Engineer: A methionine sits among three isoleucines on one helix of our target, the DUF3368 domain-containing protein from Phaeodactylibacter sp. The binder is a three-helix minibinder of 69 residues.

Target sequence: MSEIIIADTSCLILLEKINFLNILEILFSKVAVTPEVSEEFGYTLPDYIEVSPAKNSISYMIIDAKLGKGESSAIQLAIENPGCLLIIDELKGRKLAESLDIRITGALGRFIEAKLRGHIKSIKPILLKVKETDFRISEELELKALKLAKEKK

Starting binder: DAAYLFRSFKEVDANPELKARAAAALQKVIDEFDAQDIDEDDEEEVMRAKDAKMEAMLEAFEQFLEENQ

Folding the sequences together gives this model.
């Protein structure tokens, strides 16, 4: 199992806006979100995304003090599923997840992985679509992504 | 130590009476922070308040553990 992937709201919204939500199905055998993330997302979830609630817990109460409900619930669900991969792009959420020894990734890393596995021919068209959203990619990060995807020197 | 805190969370969560008391202690911290007069338009002030709230909740939980050992 290249694992259970847990996605936060911002990742789902980005993928929906660029019409590439199915990348999750292509890359992962099991995709989960929390009810809080599903509600924040606001669109119909495809059948391959499971809605799985995080349990009420003391750790969840503490995490919720700092982060939004979607992010807090996603991190708590990841705590409950050791060995999972959490897709999270917001800096504060990423730092907290890392301090809890949760394996994390970002949306950009998923585009690179899809290219390297041969599921897509290039990340360039996807990056162009991302630039049309409010998701921010620096020129430096874009160049790094192209190099990692083997699409630049 | 994240491993120690993680084990402590699980132990407290497994005992309903202990969990309820820990939750009450944390709720007092939440109520104190939520009563603060924060400028919601000042993003830096909001961020500092959330960080302080989480730190205070972690301290209250550690204090709770010491009192219940």
């Amino acid at each position: 199992m290249s694992e259970i992937i847990i996605a936060d709201t911002s990742c789902l919204i980005l993928l929906e806006k660029i019409n590439f939500l199915n990348i999750l199905e292509i890359l992962f055998s099991k995709v989960a979100v929390t009810p809080e993330v599903s509600e924040e997302f606001g669109y119909t979830l495809p059948d391959y995304i499971e809605v799985s609630p995080a349990k009420n817990s003391i750790s969840y109460m503490i995490i919720d003090a700092k982060l939004g409900k979607g992010e807090s619930s996603a991190i708590q669900l990841a705590i409950e599923n050791p060995g999972c991969l959490l897709i999270i792009d917001e800096l504060k959420g990423r730092k907290l997840a890392e301090s809890l020894d949760i394996r994390i990734t970002g949306a950009l890393g998923r585009f690179i992985e899809a290219k390297l596995r041969g599921h897509i021919k290039s990340i360039k068209p996807i990056l162009l679509k991302v630039k049309e959203t409010d998701f921010r990619i620096s020129e430096e990060l874009e160049l790094k992504a192209l190099k990692l995807a083997k699409e630049k020197k | 130590d994240a491993a120690y805190l993680f084990r402590s969370f699980k132990e407290v969560d497994a005992n309903p009476e202990l969990k309820a008391r820990a939750a009450a202690a944390l709720q007092k911290v939440i109520d104190e922070f939520d009563a603060q007069d924060i400028d919601e338009d000042d993003e830096e002030e909001v961020m500092r308040a959330k960080d302080a709230k989480m730190e205070a909740m972690l301290e209250a939980f550690e204090q709770f553990l010491e009192e219940n050992q």

How do they meet?

Analyst: All structures and binding outcomes here are computed, not measured. The binder gathers around the target's Ile58, Met61 and Ile62, reaching Ile79 with its first helix and Lys66 and Lys92 with its third. Swaps always refer to the binder, and each candidate is made from and compared with the incumbent, the best design so far.

Engineer: What do F6M and F9M do?

Analyst: Predicted affinity rises, making this candidate the incumbent. In the first helix, Met6 still meets target Ile79, and Met9 keeps target Ile58, Ser59 and Ile62. Flexible chains may fit more easily than rings, but the unchanged contacts don't explain the gain.

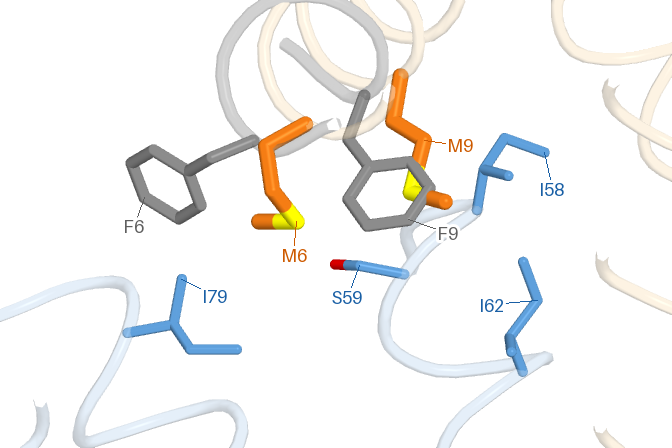
F9M and F6M beside target Ile58, Ser59, Ile62 and Ile79, with old side chains gray, new ones orange and target residues blue. The close-ups each come from a single predicted structure, whose polar contacts are dashed; the discussion ignores those that don't recur across predictions.

Engineer: How about A23V, K53R and M57R?

Analyst: They are predicted to impair binding. Val23 keeps target Met61, but Arg53 only grazes target Ala65. Arg57 trades packing against Met61 for a hydrogen bond to its backbone, perhaps a poor bargain that brings charge onto a greasy surface.

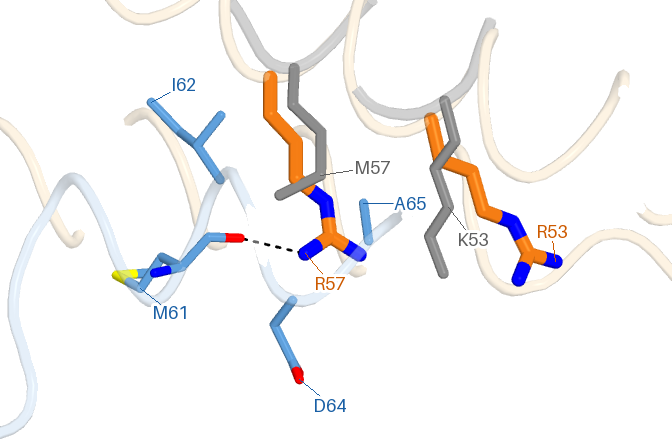
M57R and K53R with target Met61, Ile62, Asp64 and Ala65.

Engineer: And K50R with M54F, in the third helix?

Analyst: Predicted affinity holds about level, so the incumbent stays. Arg50 still lies against target Lys66, and Phe54 covers target Ile62 and Lys66 as methionine does. Binder Asp51 gains a salt bridge to target Lys92, with no evident net benefit.

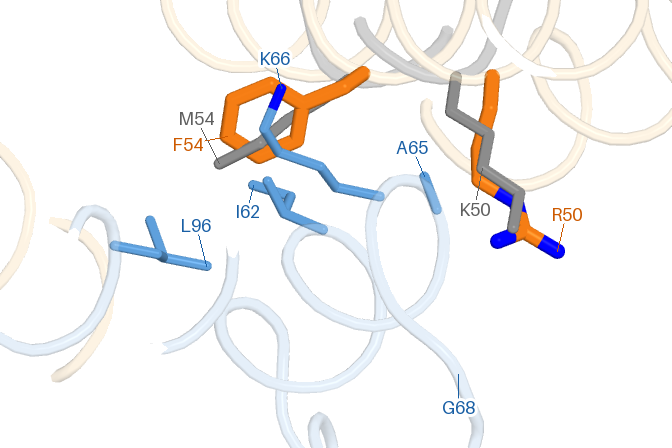
M54F and K50R near target Ile62, Ala65, Lys66 and Leu96.

Engineer: What happens with D13H and F61E?

Analyst: Predicted affinity falls steeply, and no reliable pose emerges. In the incumbent, Asp13 hydrogen-bonds to the backbone of target Ile58, while Phe61 rests on that residue. Histidine may not reproduce the bond, and glutamate would put charge against hydrocarbon.

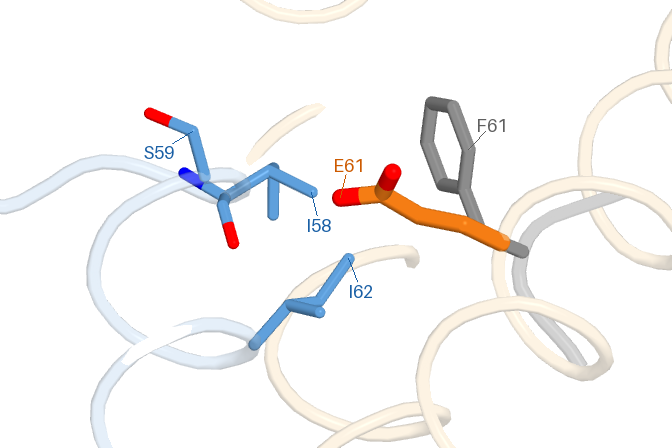
F61E laid onto the earlier design's pose, with target Ile58, Ser59 and Ile62.

Engineer: Suppose we take M9R and F61V.

Analyst: That is a much poorer predicted binder. Arg9 keeps target Ile58 but loses Ser59 and Ile62, and the small Val61 only brushes the two isoleucines. Binder Leu26 also leaves Ile62, suggesting that the hydrophobic center loosens.

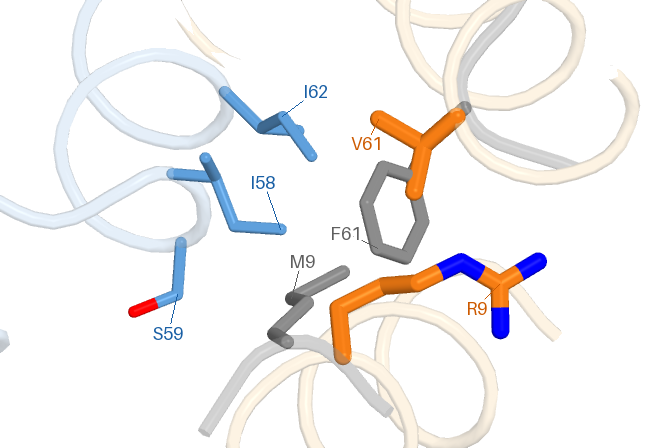
M9R and F61V around target Ile58, Ser59 and Ile62.

Engineer: What about M9R alongside M47F and K53M?

Analyst: They are predicted to impair binding severely, leaving the placement uncertain. The swaps remove Met9 from the target's isoleucines, Lys53 from target Ala65 and Met47 from the edge of target Lys92. Arginine at that greasy spot is again a suspect, though never tested alone.

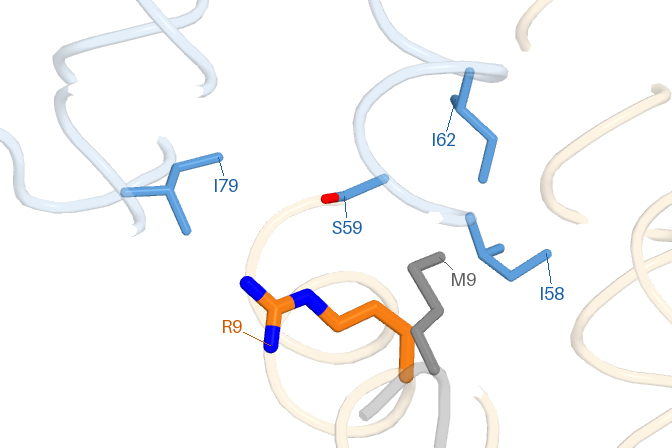
M9R with target Ile58, Ser59, Ile62 and Ile79.

Engineer: How do A23L, K50D and M54I fare?

Analyst: Predicted affinity drops sharply. Leu23 extends from target Met61 to Ser57 and Ile58, but Asp50 gives up target Lys66, despite their opposite charges. Ile54 loses target Ile62 and meets Ala65 instead. Those losses plausibly outweigh the added packing.

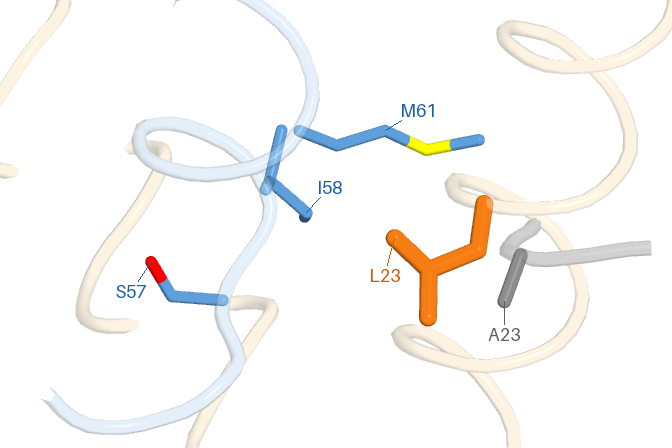
A23L beside target Ser57, Ile58 and Met61.

Engineer: And M9L with L26R?

Analyst: This candidate is a far poorer predicted binder, without a dependable pose. Leu26, in the second helix, ordinarily spans target Ile58, Met61 and Ile62, where a charge would be hard to bury. The branched Leu9 may also fit less well than methionine.

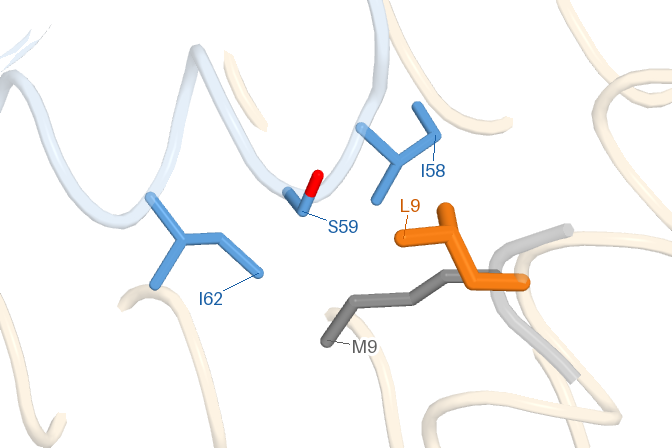
M9L laid onto the earlier design's pose, with target Ile58, Ser59 and Ile62.

Engineer: What comes of M6F, I30F and K50F?

Analyst: Predicted affinity falls a long way, and the pose is unresolved. Rings replace Met6 on target Ile79, Lys50 on target Lys66, and Ile30, which skims target Met61. Crowding is possible, but there are no trustworthy new contacts to show it.

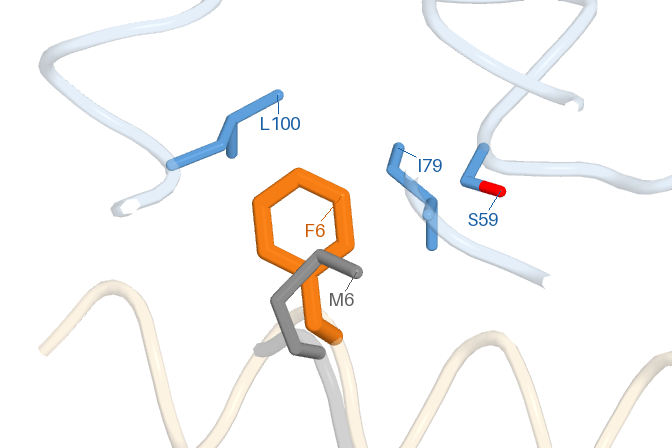
M6F near target Ser59, Ile79 and Leu100.

Engineer: Now A3L, M6F and M54F?

Analyst: Together they are predicted to improve binding, and all enter the incumbent. Leu3 reaches target Leu100, where alanine has no lasting contact. Phe6 moves from target Ile79 to Ser59, Ile63 and Leu100. Phe54 keeps target Ile62 and Lys66, and binder Asp51 again bridges to target Lys92. Since M54F appears in an earlier neutral candidate, the wider coverage by the first helix seems the likelier cause.

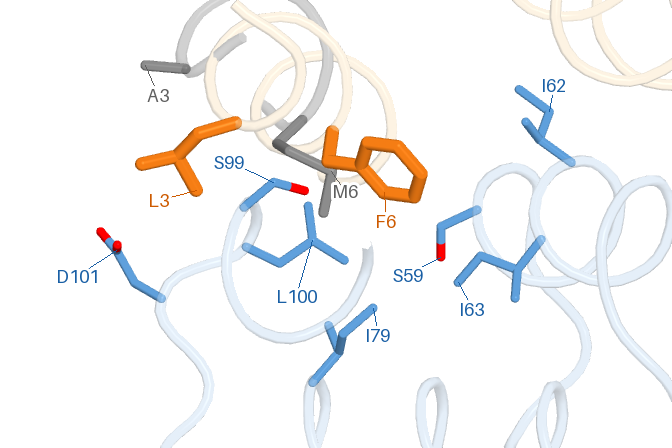
M6F and A3L with target Ser59, Ile63, Ile79 and Leu100.

Engineer: What do M9L, D13L and A23F give?

Analyst: A much poorer predicted binder, with no settled position on the target. Leu13 cannot make aspartate's side-chain hydrogen bond to target Ile58, Phe23 may crowd target Met61, and Leu9 again displaces methionine from the isoleucines. Their effects can't be separated.

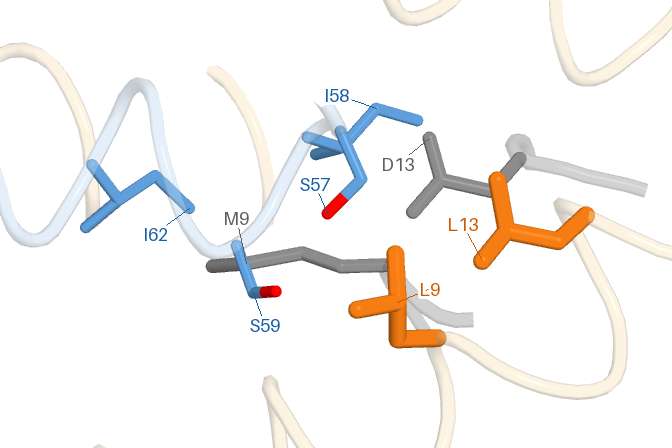
M9L and D13L beside target Ser57, Ile58, Ser59 and Ile62.

Engineer: How about D13E, D51N and F54L?

Analyst: Predicted affinity falls heavily. Glu13 keeps the backbone bond to target Ile58 but stops packing against it. Neutral Asn51 forfeits the salt bridges to target Lys66 and Lys92, and Leu54 loses target Ile62. Binder Lys19, Ala22 and Ala23 shed contacts too, so even chemically similar replacements seem able to unsettle the fit.

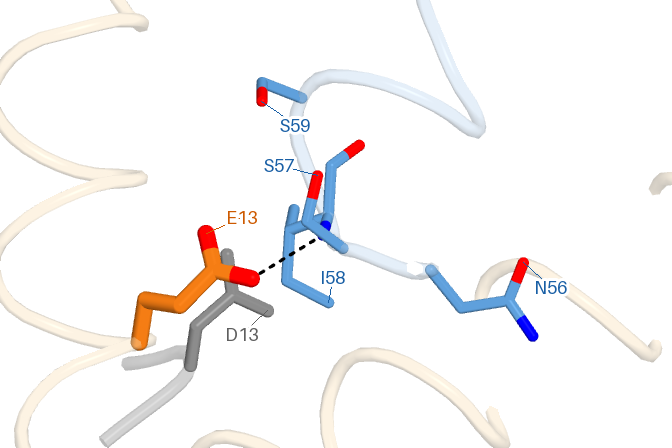
D13E with target Asn56, Ser57, Ile58 and Ser59.

Engineer: And A22I with E66A?

Analyst: Predicted binding is essentially unchanged, and neither swap is kept. Ile22 touches target Ile58 just as alanine does, while binder position 66 makes no regular target contact either way.

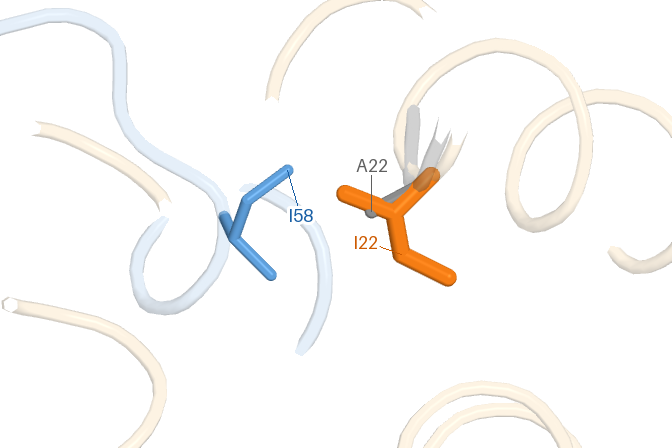
A22I next to target Ile58.

Engineer: What about A2L, K28E and M47D?

Analyst: This is a better predicted binder and becomes the incumbent. Leu2 turns a glancing touch on target Leu100 into real packing, and binder Phe6 regains target Ile79. Asp47 forms a salt bridge with target Lys92, which methionine only grazes. Glu28 stays off the interface. Both the added packing and the charge pairing could contribute.

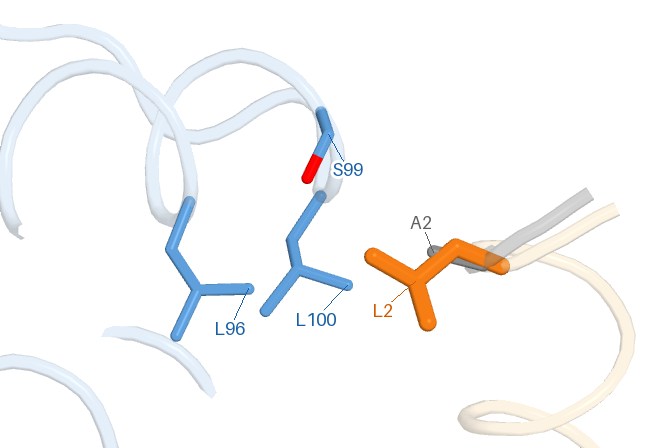
A2L near target Leu96, Ser99 and Leu100.

Engineer: Where do L3R, A23I and L26K lead?

Analyst: Predicted affinity falls. Arg3 adds a salt bridge to target Asp101 and Ile23 keeps target Met61, but Lys26 loses target Ile58 and Met61, retaining only Ile62. A bridge at the rim probably cannot repay lost packing at the center.

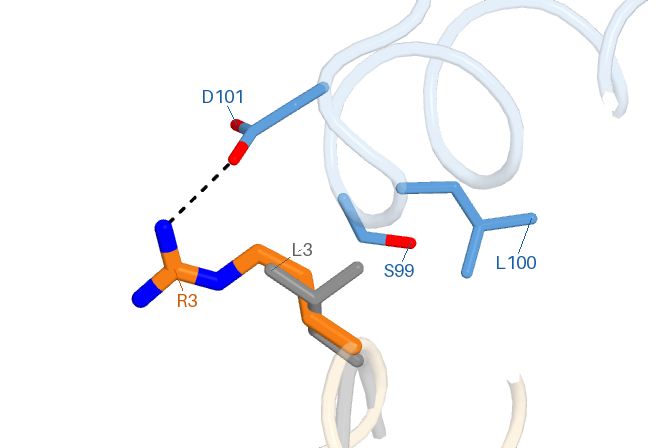
L3R with target Ser99, Leu100 and Asp101.

Engineer: What about F6K, D47W and F54E?

Analyst: They are predicted to impair binding greatly. Lys6 hydrogen-bonds to the backbone of target Leu100 but abandons Ser59, Ile63 and Ile79. Trp47 loses the bridge to target Lys92. Glu54 pairs with target Lys66 but leaves Ile62, as does binder Met9. The new polar contacts appear to be poor substitutes for hydrophobic cover.

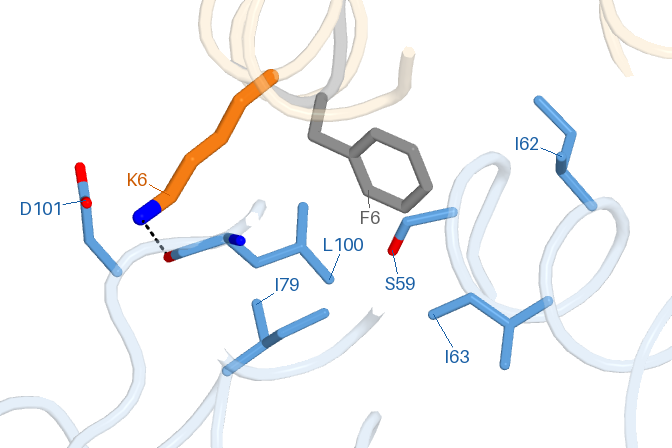
F6K among target Ser59, Ile63, Ile79 and Leu100.

Engineer: And A22M, F33Y and F54M?

Analyst: Predicted affinity barely moves, so the incumbent stands. Met22 keeps target Ile58, and position 33 remains away from the target. Met54 holds target Ile62 and Lys66 and adds Leu96, while binder Asp51 loses its bridge to target Lys92, possibly an even trade.

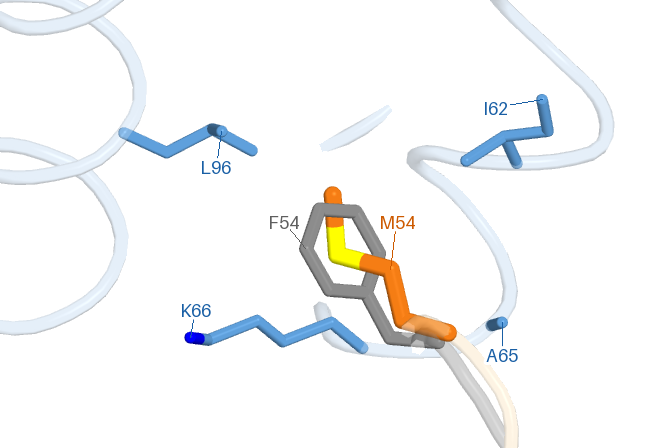
F54M with target Ile62, Ala65, Lys66 and Leu96.

Engineer: How do D13M, K19T and F54V turn out?

Analyst: The result is a far poorer predicted binder. Met13 loses the backbone bond to target Ile58, and Thr19 loses the one to target Asn56. Val54 meets target Ala65 and Lys66 but misses Ile62. Binder Arg7 gains a bridge to target Asp101, apparently too little to compensate.

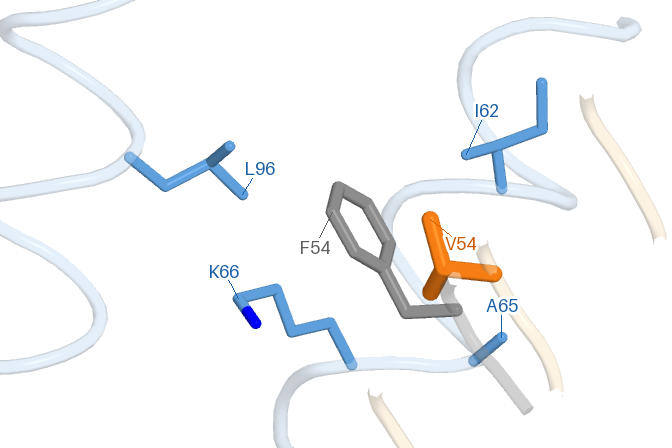
F54V beside target Ile62, Ala65, Lys66 and Leu96.

Engineer: Which design comes out best overall?

Analyst: The incumbent carrying A2L, A3L, F9M, K28E, M47D and M54F, with position 6 back at phenylalanine. It is a far better predicted binder than the start, and its interface is modelled with confidence.

Final binder: DLLYLFRSMKEVDANPELKARAAAALQEVIDEFDAQDIDEDDEEEVDRAKDAKFEAMLEAFEQFLEENQ

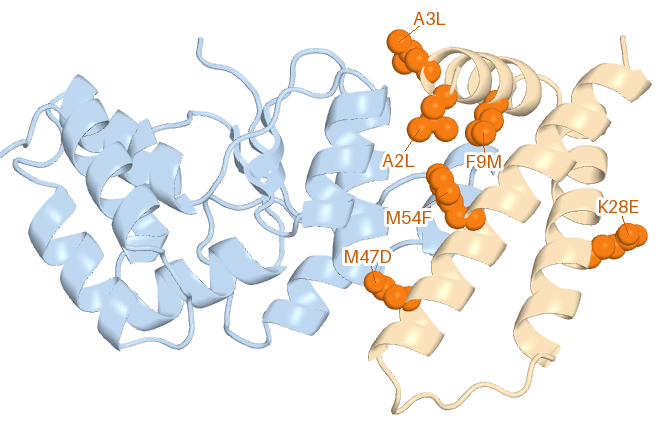
The final complex, with target pale blue, binder pale orange and side chains that differ from the start as orange spheres.

Engineer: So what does this target want?

Analyst: The predictions favor hydrophobic cover over target Ile58, Met61 and Ile62, supplied by binder Met9, Leu26, Met57 and Phe61. Position 54 does best with phenylalanine or methionine, both of which reach Ile62. Binder Leu2, Leu3 and Phe6 extend the cover to target Leu100.

Around that center, they favor binder Asp13 and Lys19 bonding to the target backbone at Ile58 and Asn56, and binder Asp47 and Asp51 facing the target's lysines, Lys92 for both and Lys66 for Asp51. Extra bulk at binder position 22 brings no evident gain.

The things to avoid are charge at binder positions 6, 9, 26, 54, 57 and 61, branched aliphatic chains at 54, and replacing Asp13. Because the swaps come in groups, each preference is an inference, but designs that trade central packing for a new polar contact are consistently predicted to bind less well.